Engineer: The target is the dihydrolipoyllysine-residue acetyltransferase component of a bacterial pyruvate dehydrogenase complex, possibly just one domain: MMVTVKLPKLGELAEMAVLLEWRCAPGDVVVEGQALAEMETDKVTTDLPSPVAGKVVELLAGIDDEMTVGDPLLRIDTA

The starting design is an 85-residue minibinder: SVMHSEPAREFRQFLMRRNRELQKVFRKILRKFDEVLEKEGKEGARKVYEEGKKIFLEEIEKVGDEKGEMILKMFMEVFENLLRQ

Here is the predicted structure of the unmutated complex.
């Protein structure tokens, strides 16, 4: 099953976050809770945890992209 | 990586709150500085900083921030701190 991971709310009032670094790549096998990316808001820098276990298929955002809640980040195959 | 330096992170977060265009310009300069620091050492990185300072000042003037002088001083302090390490 393909899951599109979207940017969750990363803090109290963060309207926007910057994708600072990727911590995974296409082909990687990840577990639930694994850090996938480093995100930066106006208040904090925090890791984006994977909501599911699976294989990373595709990265949909680039480093330095400015993103808002709900923007697609990557696709994971949970099969 | 200098991207994870506490002074640089704090300044990026300050700029994000104040002016996103200034934040973008600072981020680009910082990434180039980091790349050149790794490949060429401090002398090369200083050149990136000196050129970046001119670019950042131009952006400050473009946006017209009333505290532009203070912001430029903060920019300079971040890079001077990195070069001292």
């Amino acid at each position: 099953m393909m899951v599109t991971v979207k940017l969750p709310k990363l803090g109290e009032l963060a309207e926007m976050a910057v994708l600072l670094e990727w911590r995974c790549a296409p082909g990687d096998v990840v577990v639930e809770g694994q850090a996938l990316a480093e995100m930066e808001t106006d208040k904090v820098t925090t890791d984006l945890p994977s909501p599911v276990a699976g294989k990373v298929v595709e990265l949909l955002a680039g480093i330095d992209d400015e993103m808002t809640v709900g923007d697609p980040l990557l696709r994971i195959d949970t099969a | 990586s200098v991207m994870h330096s506490e002074p640089a992170r704090e300044f990026r977060q300050f700029l994000m709150r104040r002016n996103r265009e200034l934040q973008k310009v600072f981020r680009k300069i910082l990434r180039k500085f980091d790349e050149v620091l790794e490949k060429e050492g401090k002398e090369g990185a200083r050149k990136v900083y000196e050129e970046g300072k001119k670019i950042f000042l131009e952006e400050i003037e473009k946006v017209g921030d009333e505290k532009g002088e203070m912001i430029l001083k903060m920019f300079m302090e971040v890079f001077e701190n990195l070069l001292r390490q």

What is the site like?

Analyst: It is acidic. Target strands carry E21, E38, E40, D64 and E66 alongside hydrophobic M16, V18 and L20, and a loop runs from T41 to V44. The binder's first helix lies against E40 through T45, while its second faces D64 and E66. All structures and binding effects here are computed, not measured.

Engineer: Is binding enhanced by R9S, Q13F, K24S and R27F together?

Analyst: No, it is predicted to be greatly diminished, with no reliable pose. The mutant gives up hydrogen bonds from binder R9 and Q13 to target T45, plus salt bridges from K24 and R27 to target E66 and D64.

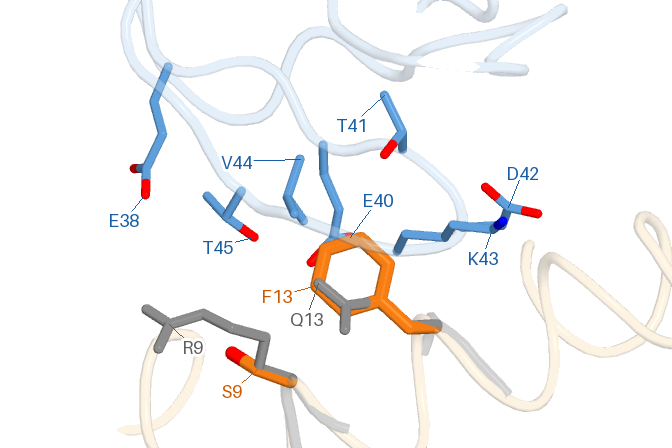
Q13F and R9S overlaid on the earlier pose near target E38 and E40 to T45, with old side chains gray, new ones orange and target residues blue. The close-ups each come from a single predicted structure, whose polar contacts are dashed; a bond that most other predictions lack is treated as absent in the text.

Engineer: Do R17T, R20Y, Q23E and R27M disrupt association?

Analyst: Yes, severely, in a prediction that finds no settled placement. Arginines that contacted target D42, E66 and D64 go and an acid arrives, which probably suits this negative surface poorly.

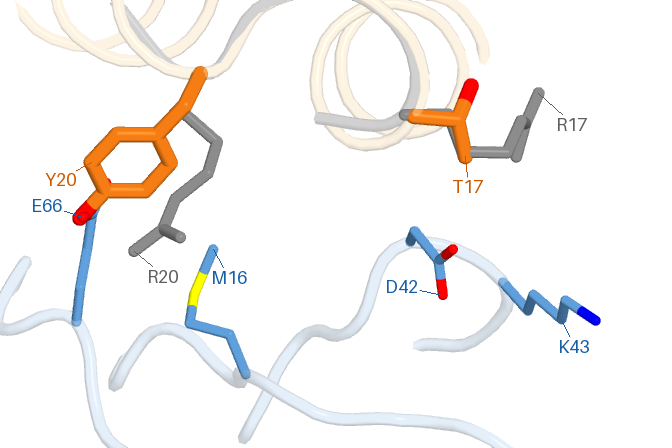
R20Y and R17T overlaid on the earlier pose near target M16, D42, K43 and E66.

Engineer: What follows from H4K, R9K, M16F and K24R?

Analyst: Decline, as modelled. Binder K4 forms salt bridges with target E21 and E38 but approaches the target's positive R23, and K9 only grazes T45. The binder's F16 packs against target V18 instead of target M16, while R24 keeps the E66 bridge. No single cause stands out.

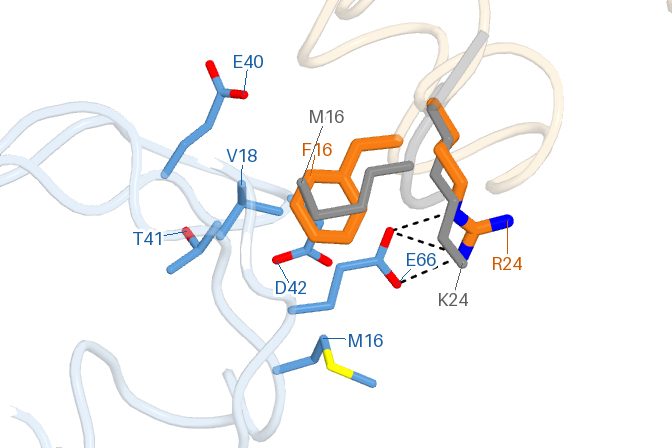
M16F and K24R near target M16, V18, E40, T41, D42 and E66.

Engineer: Does the Q13R, K24R, R27K, R31H mutant bind more tightly or more loosely?

Analyst: Far more loosely, by prediction, and its pose is uncertain. Binder R31, on the second helix, had bridged to target D64 and hydrogen-bonded to the L20 backbone. Histidine may be too short for that, though three other contacts change too.

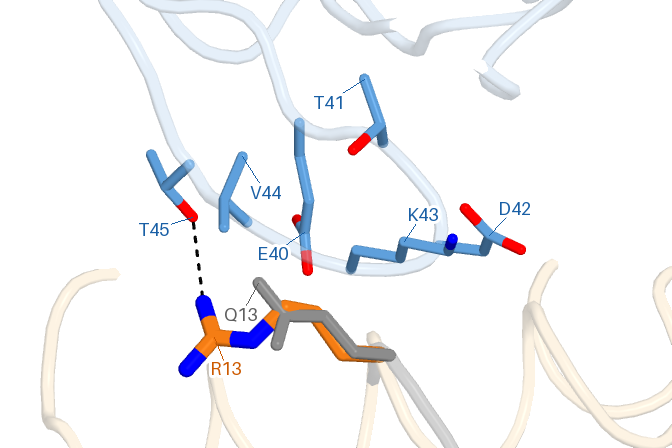
Q13R beside target E40 to T45.

Engineer: Is K24R alone worse than the starting design?

Analyst: No, it is predicted to be better and becomes the best design so far. Binder R24 retains lysine's packing and salt bridge with target E66. Binder R27 now also bridges to E66, and H4 gains a hydrogen bond to target E21, although Q13 stops packing on K43. Arginine's broader charged group may help organize the contacts around E66.

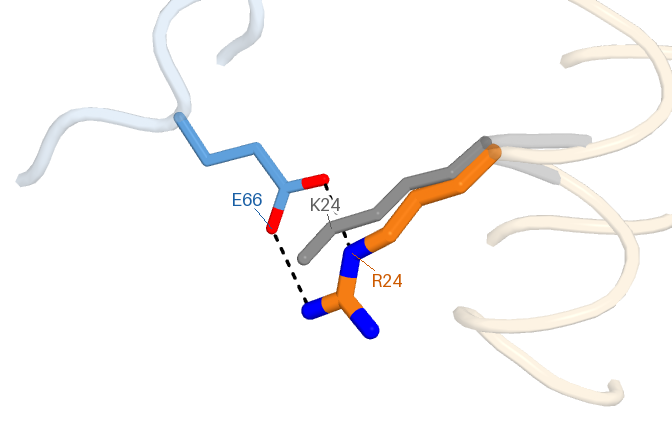
K24R beside target E66.

Engineer: Do R12E, Q13E, R17W and R31Y enhance binding?

Analyst: No, predicted binding falls sharply, without a dependable pose. Binder R12 had paired with target E40, and Q13 lay against E40 and D42, so both new glutamates would probably be repelled. Tyrosine also cannot replace R31's salt bridge to target D64.

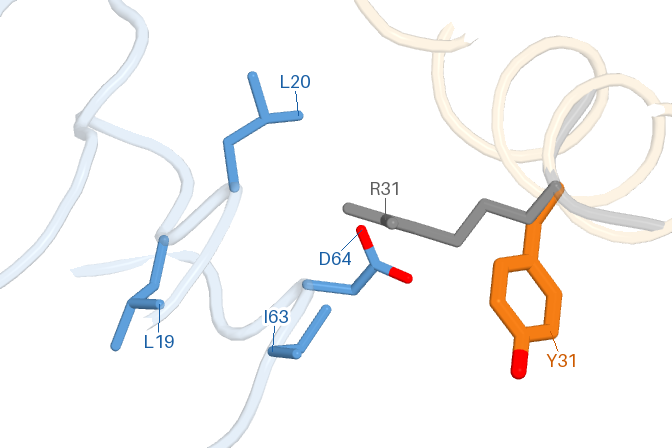
R31Y overlaid on the earlier pose near target L19, L20, I63 and D64.

Engineer: Do V2A and R20N disrupt association?

Analyst: No, they are predicted to promote it, and both carry forward. Binder position 2, in a loop, makes no lasting contact either way. Position 20 trades packing on target M16 and a salt bridge to E66 for a hydrogen bond to E66. These contacts do not readily explain the gain.

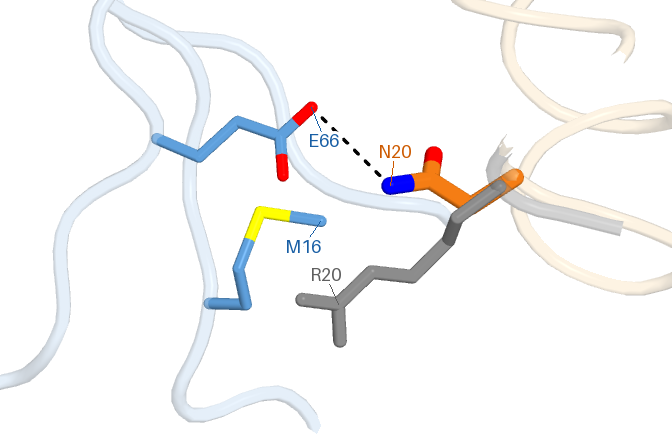
R20N near target M16 and E66.

Engineer: Describe the consequence of R17N.

Analyst: Decline, in the prediction. Binder N17, on the first helix, still rests against target D42 but lacks arginine's hydrogen bond to its backbone. Losing that bond and the positive charge seems to outweigh a new bridge from binder R27 to target E40.

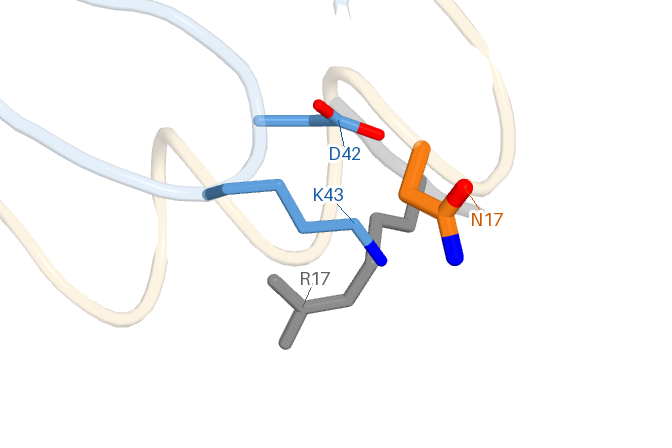
R17N near target D42 and K43.

Engineer: Does H4K bind more tightly or more loosely than the best design so far?

Analyst: Neither; predicted binding is about equal, so H4 stays. This binder loop position swaps hydrogen bonds with target E21 and E38 for salt bridges. Repulsion from nearby target R23 may cancel any benefit.

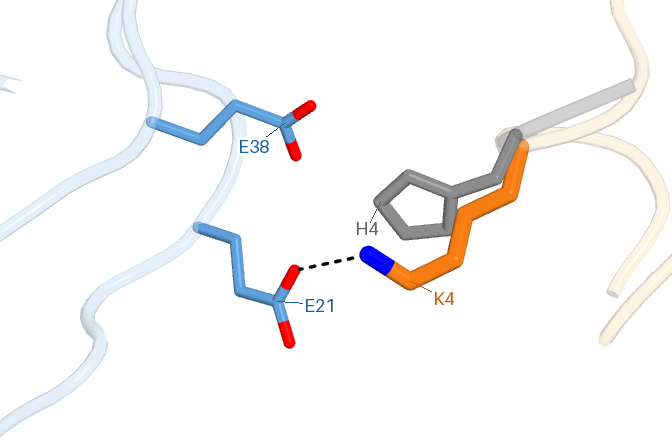
H4K beside target E21 and E38.

Engineer: Is G44A worse at binding?

Analyst: No, it is computed to be equivalent and is not kept. Alanine generally favors helices, but this position on the binder's third helix has no persistent target contact.

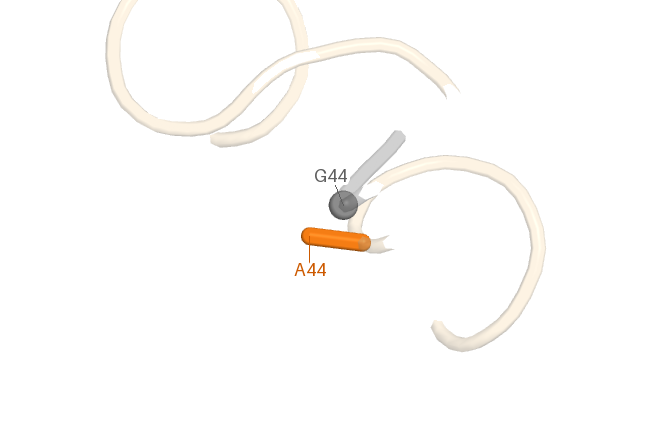
G44A, with no target residue close enough to draw.

Engineer: Is binding enhanced by Q23F?

Analyst: No, it is predicted to be diminished. Binder Q23 only brushed target V18 and E66. Phenylalanine packs against V18, but binder N20 loses its hydrogen bond to E66, so the ring may crowd a useful polar contact.

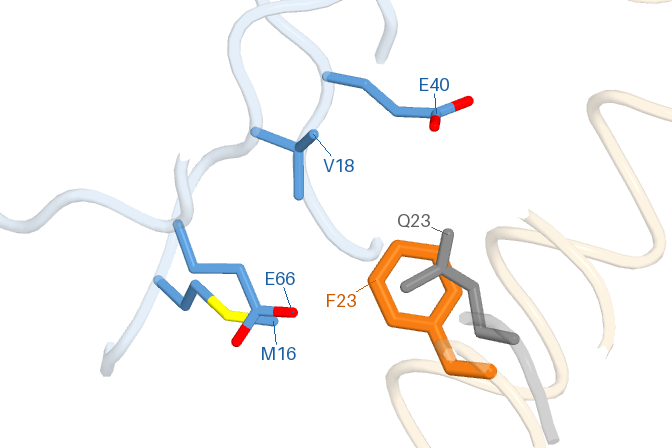
Q23F near target M16, V18, E40 and E66.

Engineer: Does Q13R disrupt association?

Analyst: No, modelled association is unaffected, and Q13 stays. Arginine keeps the hydrogen bond to target T45 and the packing along E40, D42 and V44, adding K43. It forms no salt bridge, which may be why its charge brings no advantage.

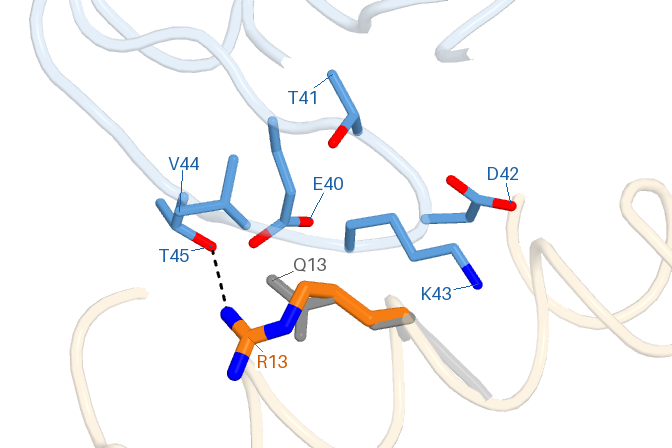
Q13R beside target E40 to T45.

Engineer: A verdict on R12H, Q13E, R24F and R31K?

Analyst: Decline, a large predicted one, with no trustworthy pose. Arginines paired with target E40, E66 and D64 are all replaced, and binder E13 would face the acidic E40 and D42. Their separate effects cannot be told apart.

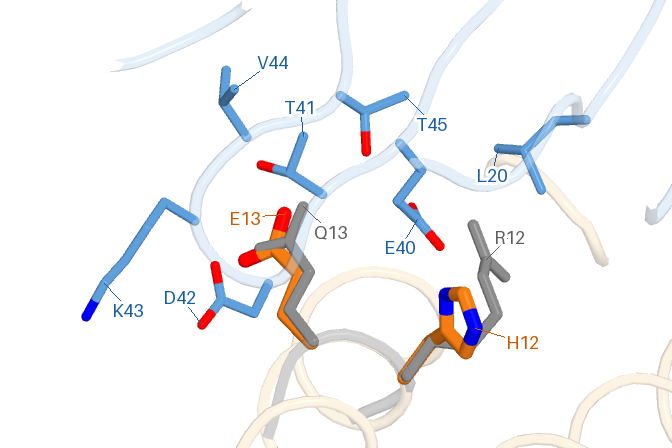
Q13E and R12H overlaid on the earlier pose near target L20 and E40 to T45.

Engineer: Is binding tighter or looser with R9Y, Q13N, R17Y and R31K?

Analyst: It is expected to be much looser, and the placement is unresolved. The shorter binder N13 may miss target T45, while Y17 and K31 may not reproduce arginine's hydrogen bonds to the backbones of target D42 and L20.

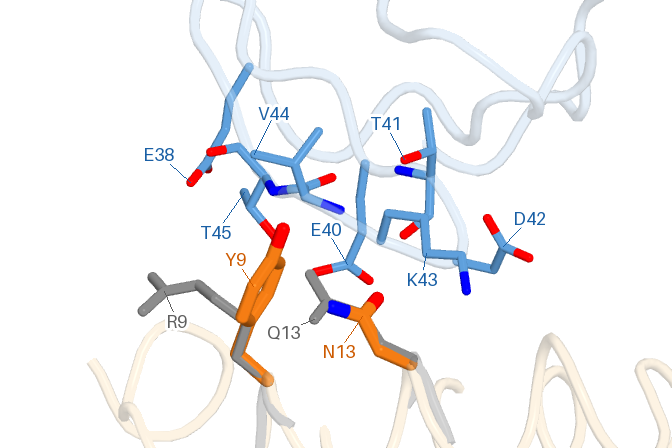
Q13N and R9Y overlaid on the earlier pose near target E38 and E40 to T45.

Engineer: Is K39R worse than the best design so far?

Analyst: No, it is equivalent in the model, so K39 remains. Neither side chain at this spot on the binder's second helix holds a contact with the target.

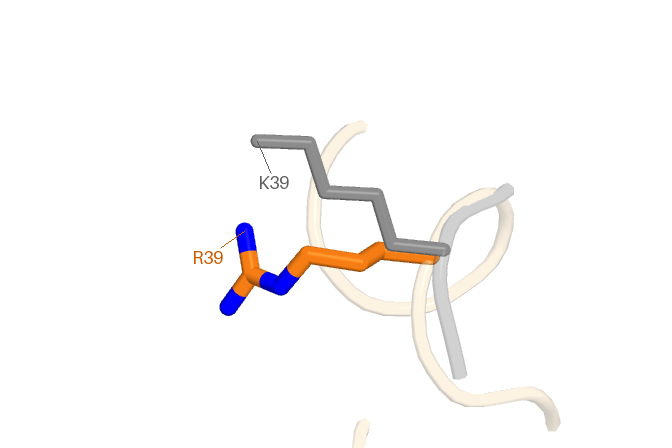
K39R, with no target residue within drawing range.

Engineer: Do N20R and Q23A enhance binding?

Analyst: No, predicted binding is essentially unaltered, and the pair is not adopted. Binder R20 regains its packing on target M16 and its bridge to E66, while A23 makes no lasting contact. That cautions against crediting N20 alone for the earlier gain.

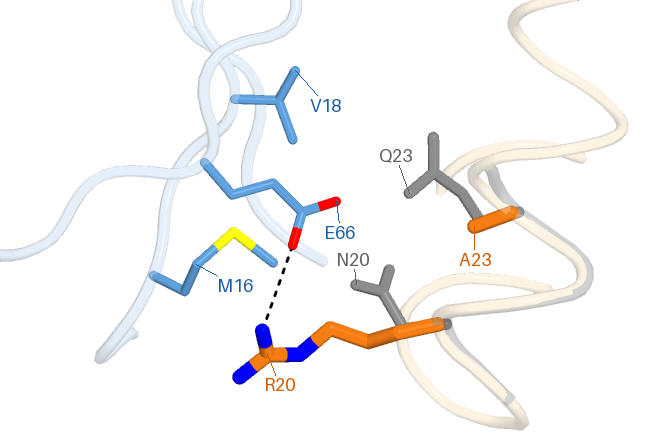
N20R and Q23A near target M16, V18 and E66.

Engineer: Do R9K and R31K disrupt association?

Analyst: Yes, the predicted disruption is severe, leaving no credible pose although charge is preserved. Binder R9 made only light contact, and an earlier R9K mutant kept a pose. That points to R31, whose branched tip can engage target D64 and the L20 backbone together, though R31K is not isolated here.

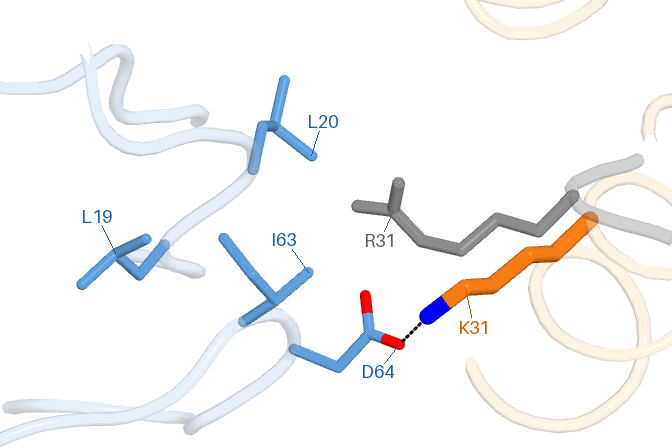
R31K overlaid on the earlier pose near target L19, L20, I63 and D64.

Engineer: What follows from Q13H, R17H, E21S and Q23A?

Analyst: Improvement, by prediction, and all four are kept. Binder H13 packs along target E40 and D42 to V44, keeps the T45 hydrogen bond and adds another to its backbone. H17 hydrogen-bonds to D42 itself instead of its backbone. Binder S21 and A23 make no steady contacts, though E21S removes a negative charge. The histidines plausibly help, but neither can be credited individually.

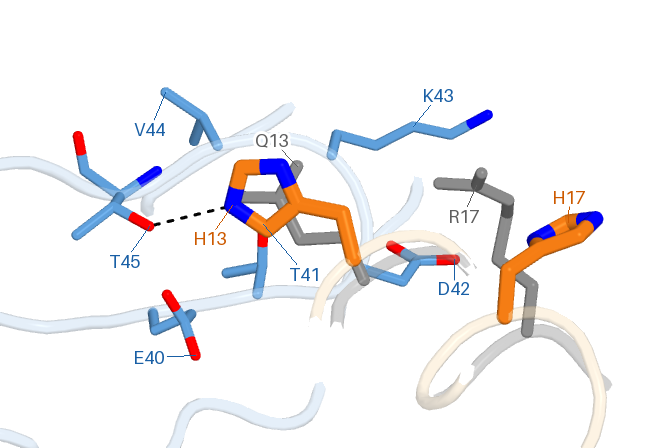
Q13H and R17H beside target E40 to T45.

Engineer: Which design is best overall?

Analyst: That last mutant, which has a confidently modelled interface and is predicted to bind far better than the start. It carries V2A, Q13H, R17H, R20N, E21S, Q23A and K24R: SAMHSEPAREFRHFLMHRNNSLARVFRKILRKFDEVLEKEGKEGARKVYEEGKKIFLEEIEKVGDEKGEMILKMFMEVFENLLRQ

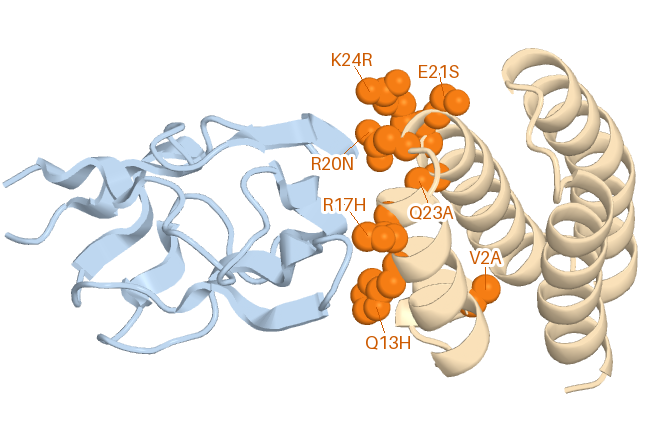
The final complex, with the target pale blue, the binder pale orange and side chains that differ from the start as orange spheres.

Engineer: What does this target want from a binder?

Analyst: The predictions favor arginines facing its acids: binder R12 at target E40, R24 at E66, R27 at D64 and E66, and R31 at D64 and the L20 backbone. Every mutant replacing R12, R27 or R31 fares far worse, though always with other mutations present.

They also favor hydrogen-bonding side chains at binder 13 and 17, with histidines reaching target T45 and D42 in the best design, and binder M16 packed against target M16 and the loop. Binder position 4 accepts histidine or lysine, and position 20 asparagine or arginine.

They argue against acids at binder 12 and 13, asparagine at 17, a bulky ring at 23, and assuming that lysine can stand in for arginine.